Target, a RimJ/RimL family protein N-acetyltransferase from Myroides: MPTMRNILLRDFNPTEDVVFFENLYNKEENMRFIPFKKGGIIREDVKDRFSPKSDRKLFVVTDIVTSSIIGEAGIYNYESFANEYELGYIMDCNYWNKGLGKEICATLIHKVFNELSGVKAVCRMYQENIASIKVSQANNMILEREDVLDNGRTRLTYVLHKNG

Starting minibinder, 66 residues: MKKKKYSKEALKLYDEAFELAKEYKGSGDAFKKYLDKEFGDDPSDKYFIKFLKRYKERLREKIKEQ

The site centered on a target loop bearing Glu79, Ser80 and Phe81. Nearby strands supplied Glu84, Lys120, Arg124, Arg145, Leu149 and Arg155, and another loop supplied Asp150. The binder faced this mix of charged and nonpolar groups with three helices and a loop. Every structure and every effect on binding described here was predicted by computer, not measured. Each mutant was made from the baseline, the best design up to that point, and compared with it.

The first mutant was Tyr34→Met, in binder helix 2, where the tyrosine lay against target Glu79. The prediction was essentially unchanged, and tyrosine stayed. Methionine touched the same glutamate, suggesting that this contact did not require a ring.

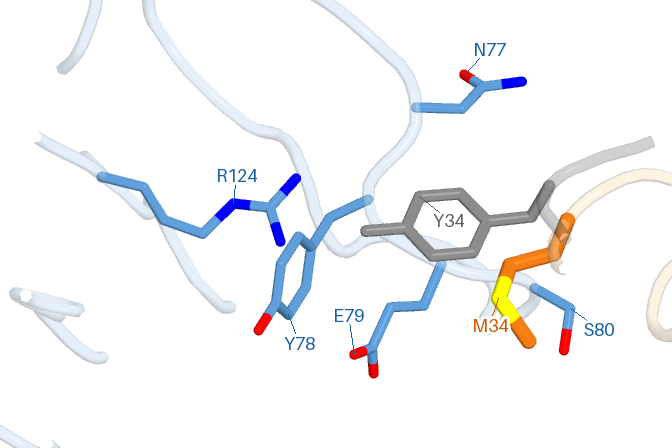
Tyr34→Met near target Glu79 and Ser80, with the old side chain gray, the new one orange and target residues blue. These views use one predicted model apiece and draw its polar contacts as dashes; a bond that most other predictions lack is treated as absent in the text.

Arg60→Glu reversed a charge in helix 3, at a position with no lasting target contact. The change was computed to be favorable and entered the baseline. Glutamate made no lasting contact either, so the interface did not explain the gain.

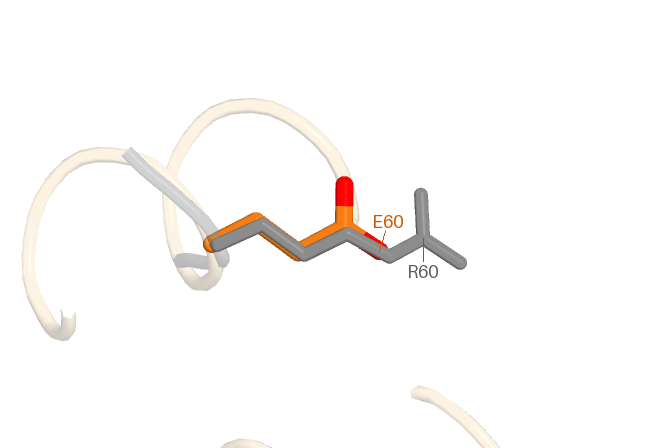
Arg60→Glu, with no target residue near enough to draw.

Tyr47→Phe + Glu57→Lys also fell in helix 3. Tyr47 rested on target Leu149 and Asp150, while Glu57 had no regular partner. The mutant came out level in the prediction and was not kept. Phenylalanine preserved both contacts and Lys57 stayed unengaged, so the tyrosine hydroxyl appeared dispensable.

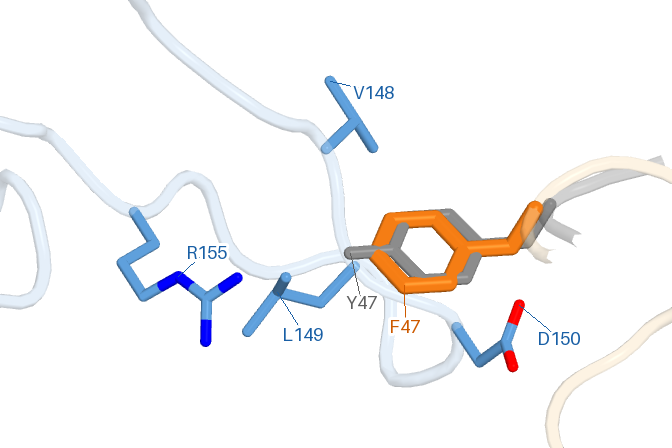
Tyr47→Phe beside target Leu149, Asp150 and Arg155.

Leu59→Met replaced a helix 3 side chain that leaned on target Phe81. The calculation disfavored it, and leucine stayed. Methionine still reached Phe81, but binder Tyr24 lost that ring, and both Tyr24 and Tyr55 lost hydrogen bonds to the target backbone. Despite new contacts elsewhere, including a salt bridge from binder Lys50 to target Asp147, the longer, more flexible chain may have unsettled the packing around Phe81.

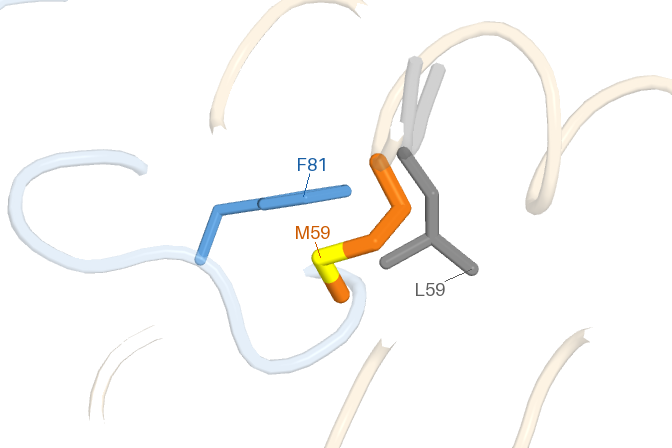
Leu59→Met next to target Phe81.

Tyr47→Gly + Lys62→Asp altered both ends of helix 3. Tyr47 covered target Leu149 and Asp150, and Lys62 lay along target Phe81 while pairing with Glu84. This mutant was expected to be a much weaker binder and was discarded. It could not be placed reliably on the target. Glycine removes a packing surface and aspartate could repel Glu84, so either change might have been responsible.

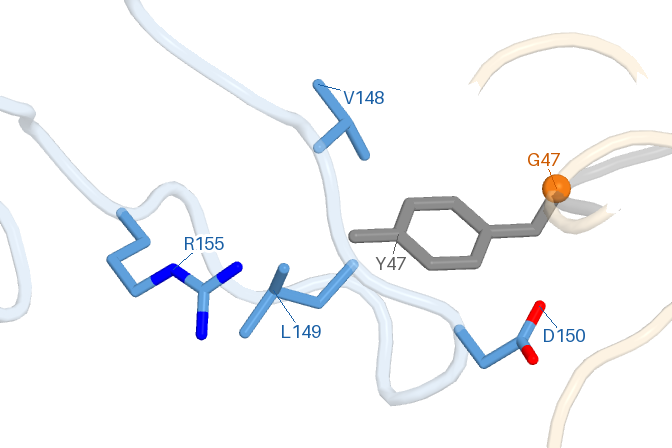
Tyr47→Gly, overlaid on the earlier pose, near target Leu149 and Asp150.

In Tyr34→Phe + Lys62→Pro, the old residues touched target Glu79 and the Phe81/Glu84 pair, respectively. The mutant underperformed severely in silico and was dropped. No dependable binding pose emerged. Proline cannot form the salt bridge and tends to disrupt a helix, making it the likelier cause, although neither change was tested alone.

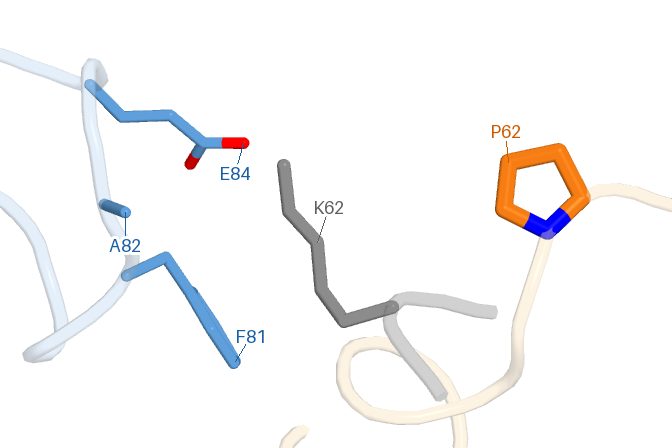
Lys62→Pro, superimposed on the earlier pose, by target Phe81 and Glu84.

Next came Ser44→Lys + Arg54→His. Ser44, in the binder loop, hydrogen-bonded to target Asp150. Arg54, in helix 3, formed a salt bridge with target Glu79 and lay against the similarly charged Arg145. The pair came out far behind in the prediction and was rejected. Its position on the target was uncertain. Lysine may have spoiled the close fit at Asp150, or histidine may have been too short to span arginine's partners.

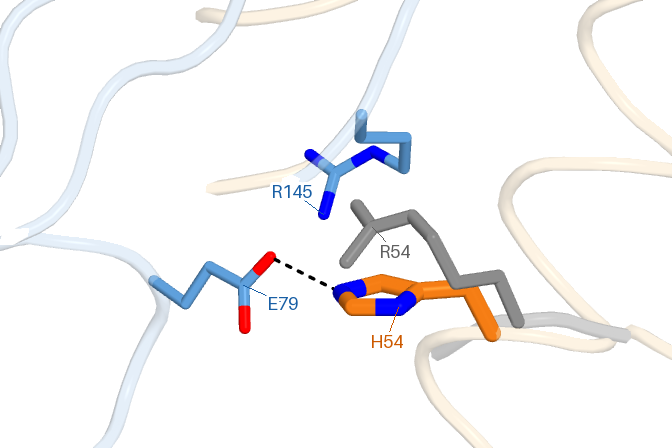
Arg54→His near target Glu79 and Arg145.

Glu38→Tyr + Tyr55→Arg involved helices 2 and 3. Glu38 formed salt bridges with target Arg124 and Arg155, while Tyr55 bonded to the backbone of target Glu79 and packed against Glu79 and Phe81. The combination was computed to be unfavorable, leaving the baseline intact. Tyr38 found no consistent partner, whereas Arg55 kept the backbone bond and the Phe81 contact. The missing salt bridges were a plausible cost, though packing on Glu79 was lost too.

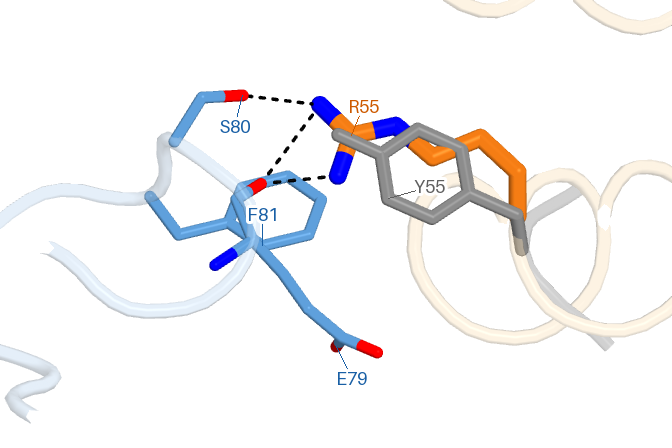
Tyr55→Arg beside target Glu79, Ser80 and Phe81.

Arg54→Asn + Arg58→Lys exchanged two arginines of helix 3. Arg54 spanned target Glu79 and Arg145, and Arg58 paired with target Glu79 and Glu84 while resting on Phe81. The calculation strongly disfavored this mutant, and both arginines stayed. Asn54 only grazed Arg145, and Lys58 held Glu79 and Phe81 but lost Glu84. Shorter side chains with fewer hydrogen-bond donors probably thinned the network around the two glutamates.

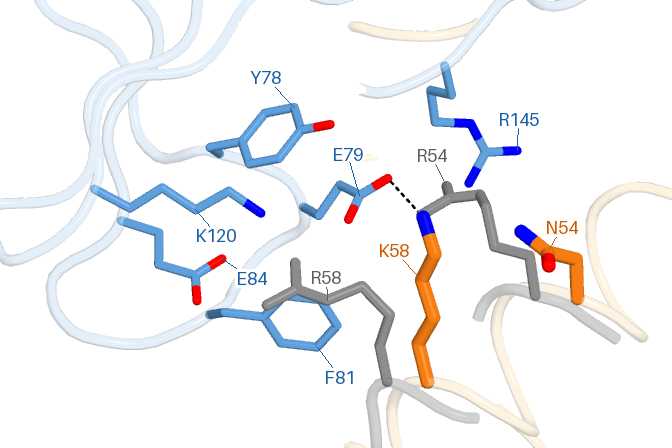
Arg54→Asn + Arg58→Lys among target Glu79, Phe81, Glu84 and Arg145.

Lys25→Trp + Ala30→Pro flanked the turn between helices 1 and 2. Lys25 donated a hydrogen bond to the backbone of target Ser80, a residue that Ala30 just brushed. The mutant outperformed the baseline in silico and replaced it. Trp25 spread across Ser80 and Phe81, and the Pro30 backbone hydrogen-bonded to Ser80. The broad indole may have buried more of the loop, and proline is often comfortable near the start of a helix, but their contributions could not be separated.

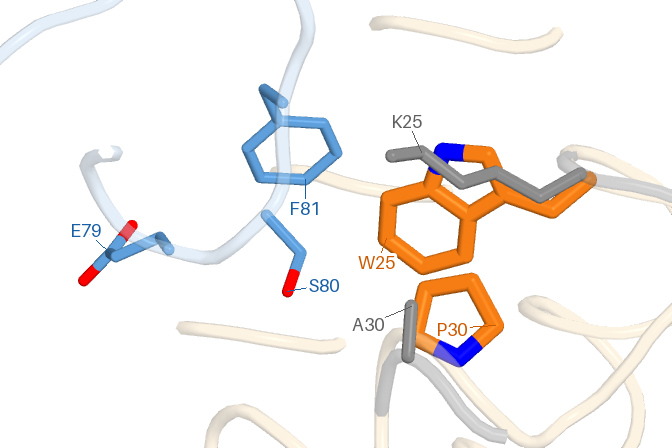
Lys25→Trp + Ala30→Pro at target Glu79, Ser80 and Phe81.

Glu9→Lys + Arg54→Tyr combined a helix 1 position lacking steady contacts with the arginine between target Glu79 and Arg145. The calculation showed no clear preference, so the baseline stood. Lys9 stayed out of the interface, while Tyr54 packed against and hydrogen-bonded to both target residues. These bonds, with relief from the repulsion by Arg145, may have offset the lost salt bridge.

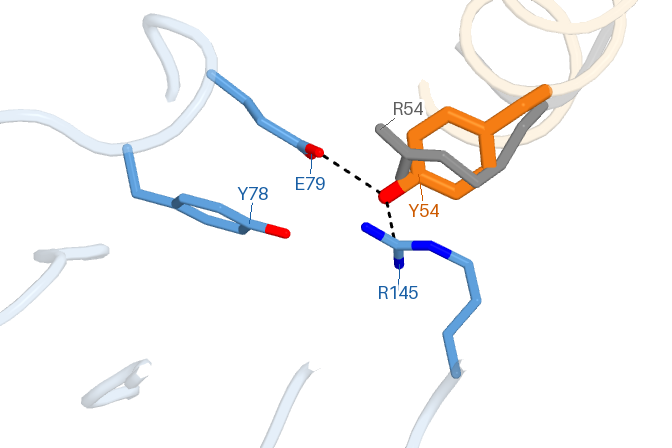
Arg54→Tyr with target Tyr78, Glu79 and Arg145.

Phe18→Leu + Arg54→Tyr joined the same exchange at Glu79 and Arg145 to another helix 1 position with no persistent target contact. Predicted binding was about the same, and neither change was retained. Leu18 was unengaged, and Tyr54 repeated its contacts. Position 54 thus seemed to depend more on reaching both partners than on positive charge.

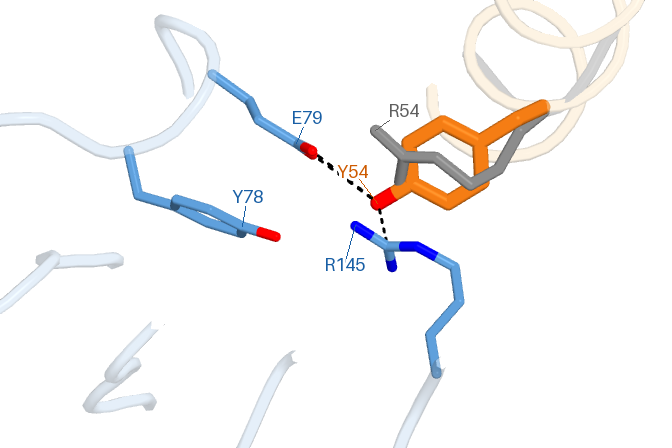
Arg54→Tyr in this mutant, near target Glu79 and Arg145.

Tyr24→Leu + Tyr34→His replaced the helix 1 tyrosine on target Phe81 and the helix 2 tyrosine on target Glu79. The result was expected to be a stronger binder and became the baseline. Each smaller residue kept its partner, and binder Lys50 gained a hydrogen bond to the backbone of target Val148. That bond had also appeared with Glu9→Lys + Arg54→Tyr without benefit, so the contacts left this gain largely unexplained.

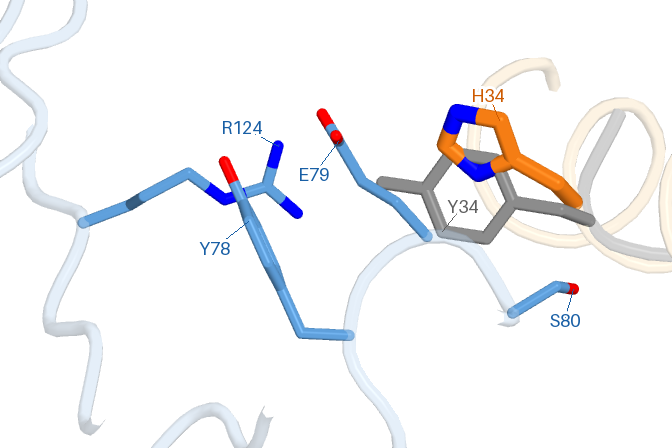
Tyr34→His near target Tyr78, Glu79, Ser80 and Arg124.

Pro30→Val + Glu38→Met changed the helix 2 residues that bonded to target Ser80 and paired with target Arg124 and Arg155. The mutant fell far behind in the prediction and was set aside. It had no trustworthy pose. Methionine cannot balance the arginines' charge, a likely penalty, though valine may also have disturbed the start of the helix.

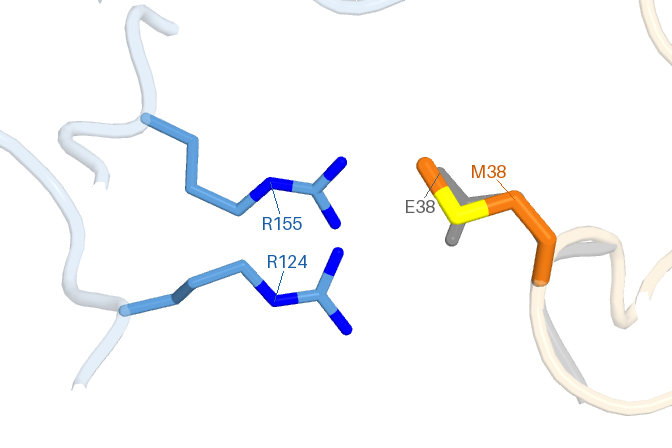
Glu38→Met, overlaid on the earlier pose, facing target Arg124 and Arg155.

With Leu24→Phe + Glu38→Lys, the old residues contacted target Phe81 and the same arginine pair, respectively. The changes were computed to be highly unfavorable and were not adopted. Phe24 still touched Phe81, but Lys38 placed a positive charge beside Arg124 and Arg155. Attraction turning into repulsion was the most plausible reason, although the change at 24 could have contributed.

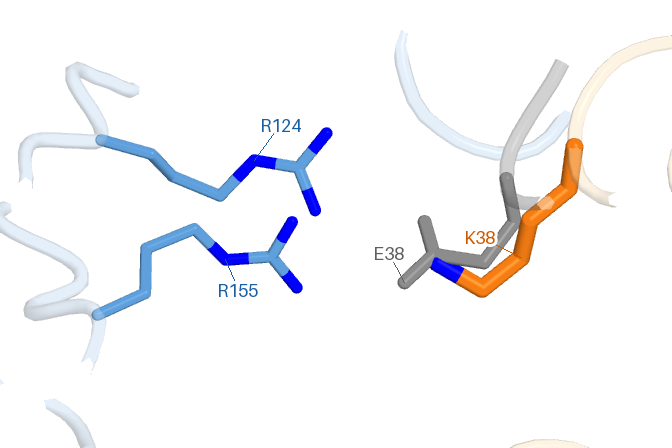
Glu38→Lys beside target Arg124 and Arg155.

Trp25→Thr + His34→Lys replaced the indole on target Ser80 and Phe81 and the imidazole on target Glu79. The mutant underperformed by a wide margin in silico, and the baseline held. The prediction could not settle on a complex. Threonine offers little packing surface, and Lys34 might have been repelled by nearby target Arg124, but either explanation was tentative.

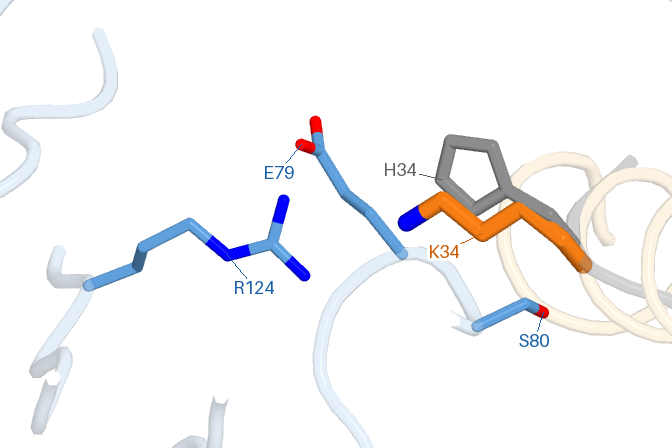
His34→Lys near target Glu79, Ser80 and Arg124.

The best design overall carried Tyr24→Leu + Lys25→Trp + Ala30→Pro + Tyr34→His + Arg60→Glu. Its interface was modelled with confidence, and it was expected to be a much stronger binder than the start.

Final sequence: MKKKKYSKEALKLYDEAFELAKELWGSGDPFKKHLDKEFGDDPSDKYFIKFLKRYKERLEEKIKEQ

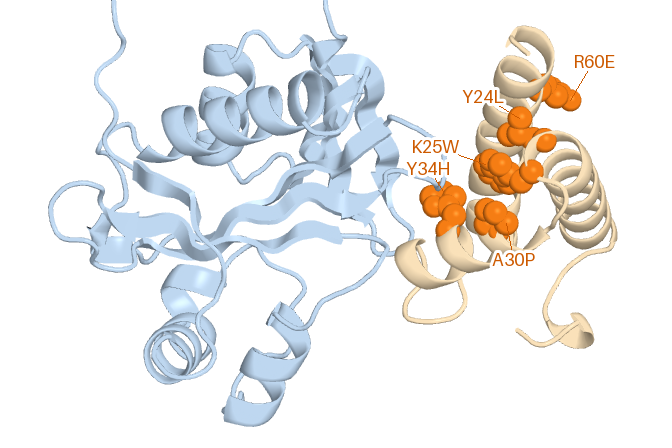
The final complex, with the target pale blue, the binder pale orange and side chains differing from the start as orange spheres.

The predictions favored a binder that enclosed target Phe81 with Leu24, Trp25, Tyr55, Leu59 and the long side chains of Arg58 and Lys62, the last two also pairing with target Glu84. Pro30 met target Ser80, and His34 met Glu79. Position 54 accepted arginine or tyrosine, both able to reach target Glu79 and Arg145. At the other edge, the preferred arrangement had acidic Glu38 facing target Arg124 and Arg155, small, polar Ser44 at Asp150, and an aromatic ring at 47 over Leu149.

Methionine at 59 was disfavored on its own. The other warnings came from paired changes and were less certain: the predictions argued against a neutral or positive residue at 38, short side chains at 25, 47 or 54, lysine at 34, 44 or 58, arginine at 55, and aspartate or proline at 62.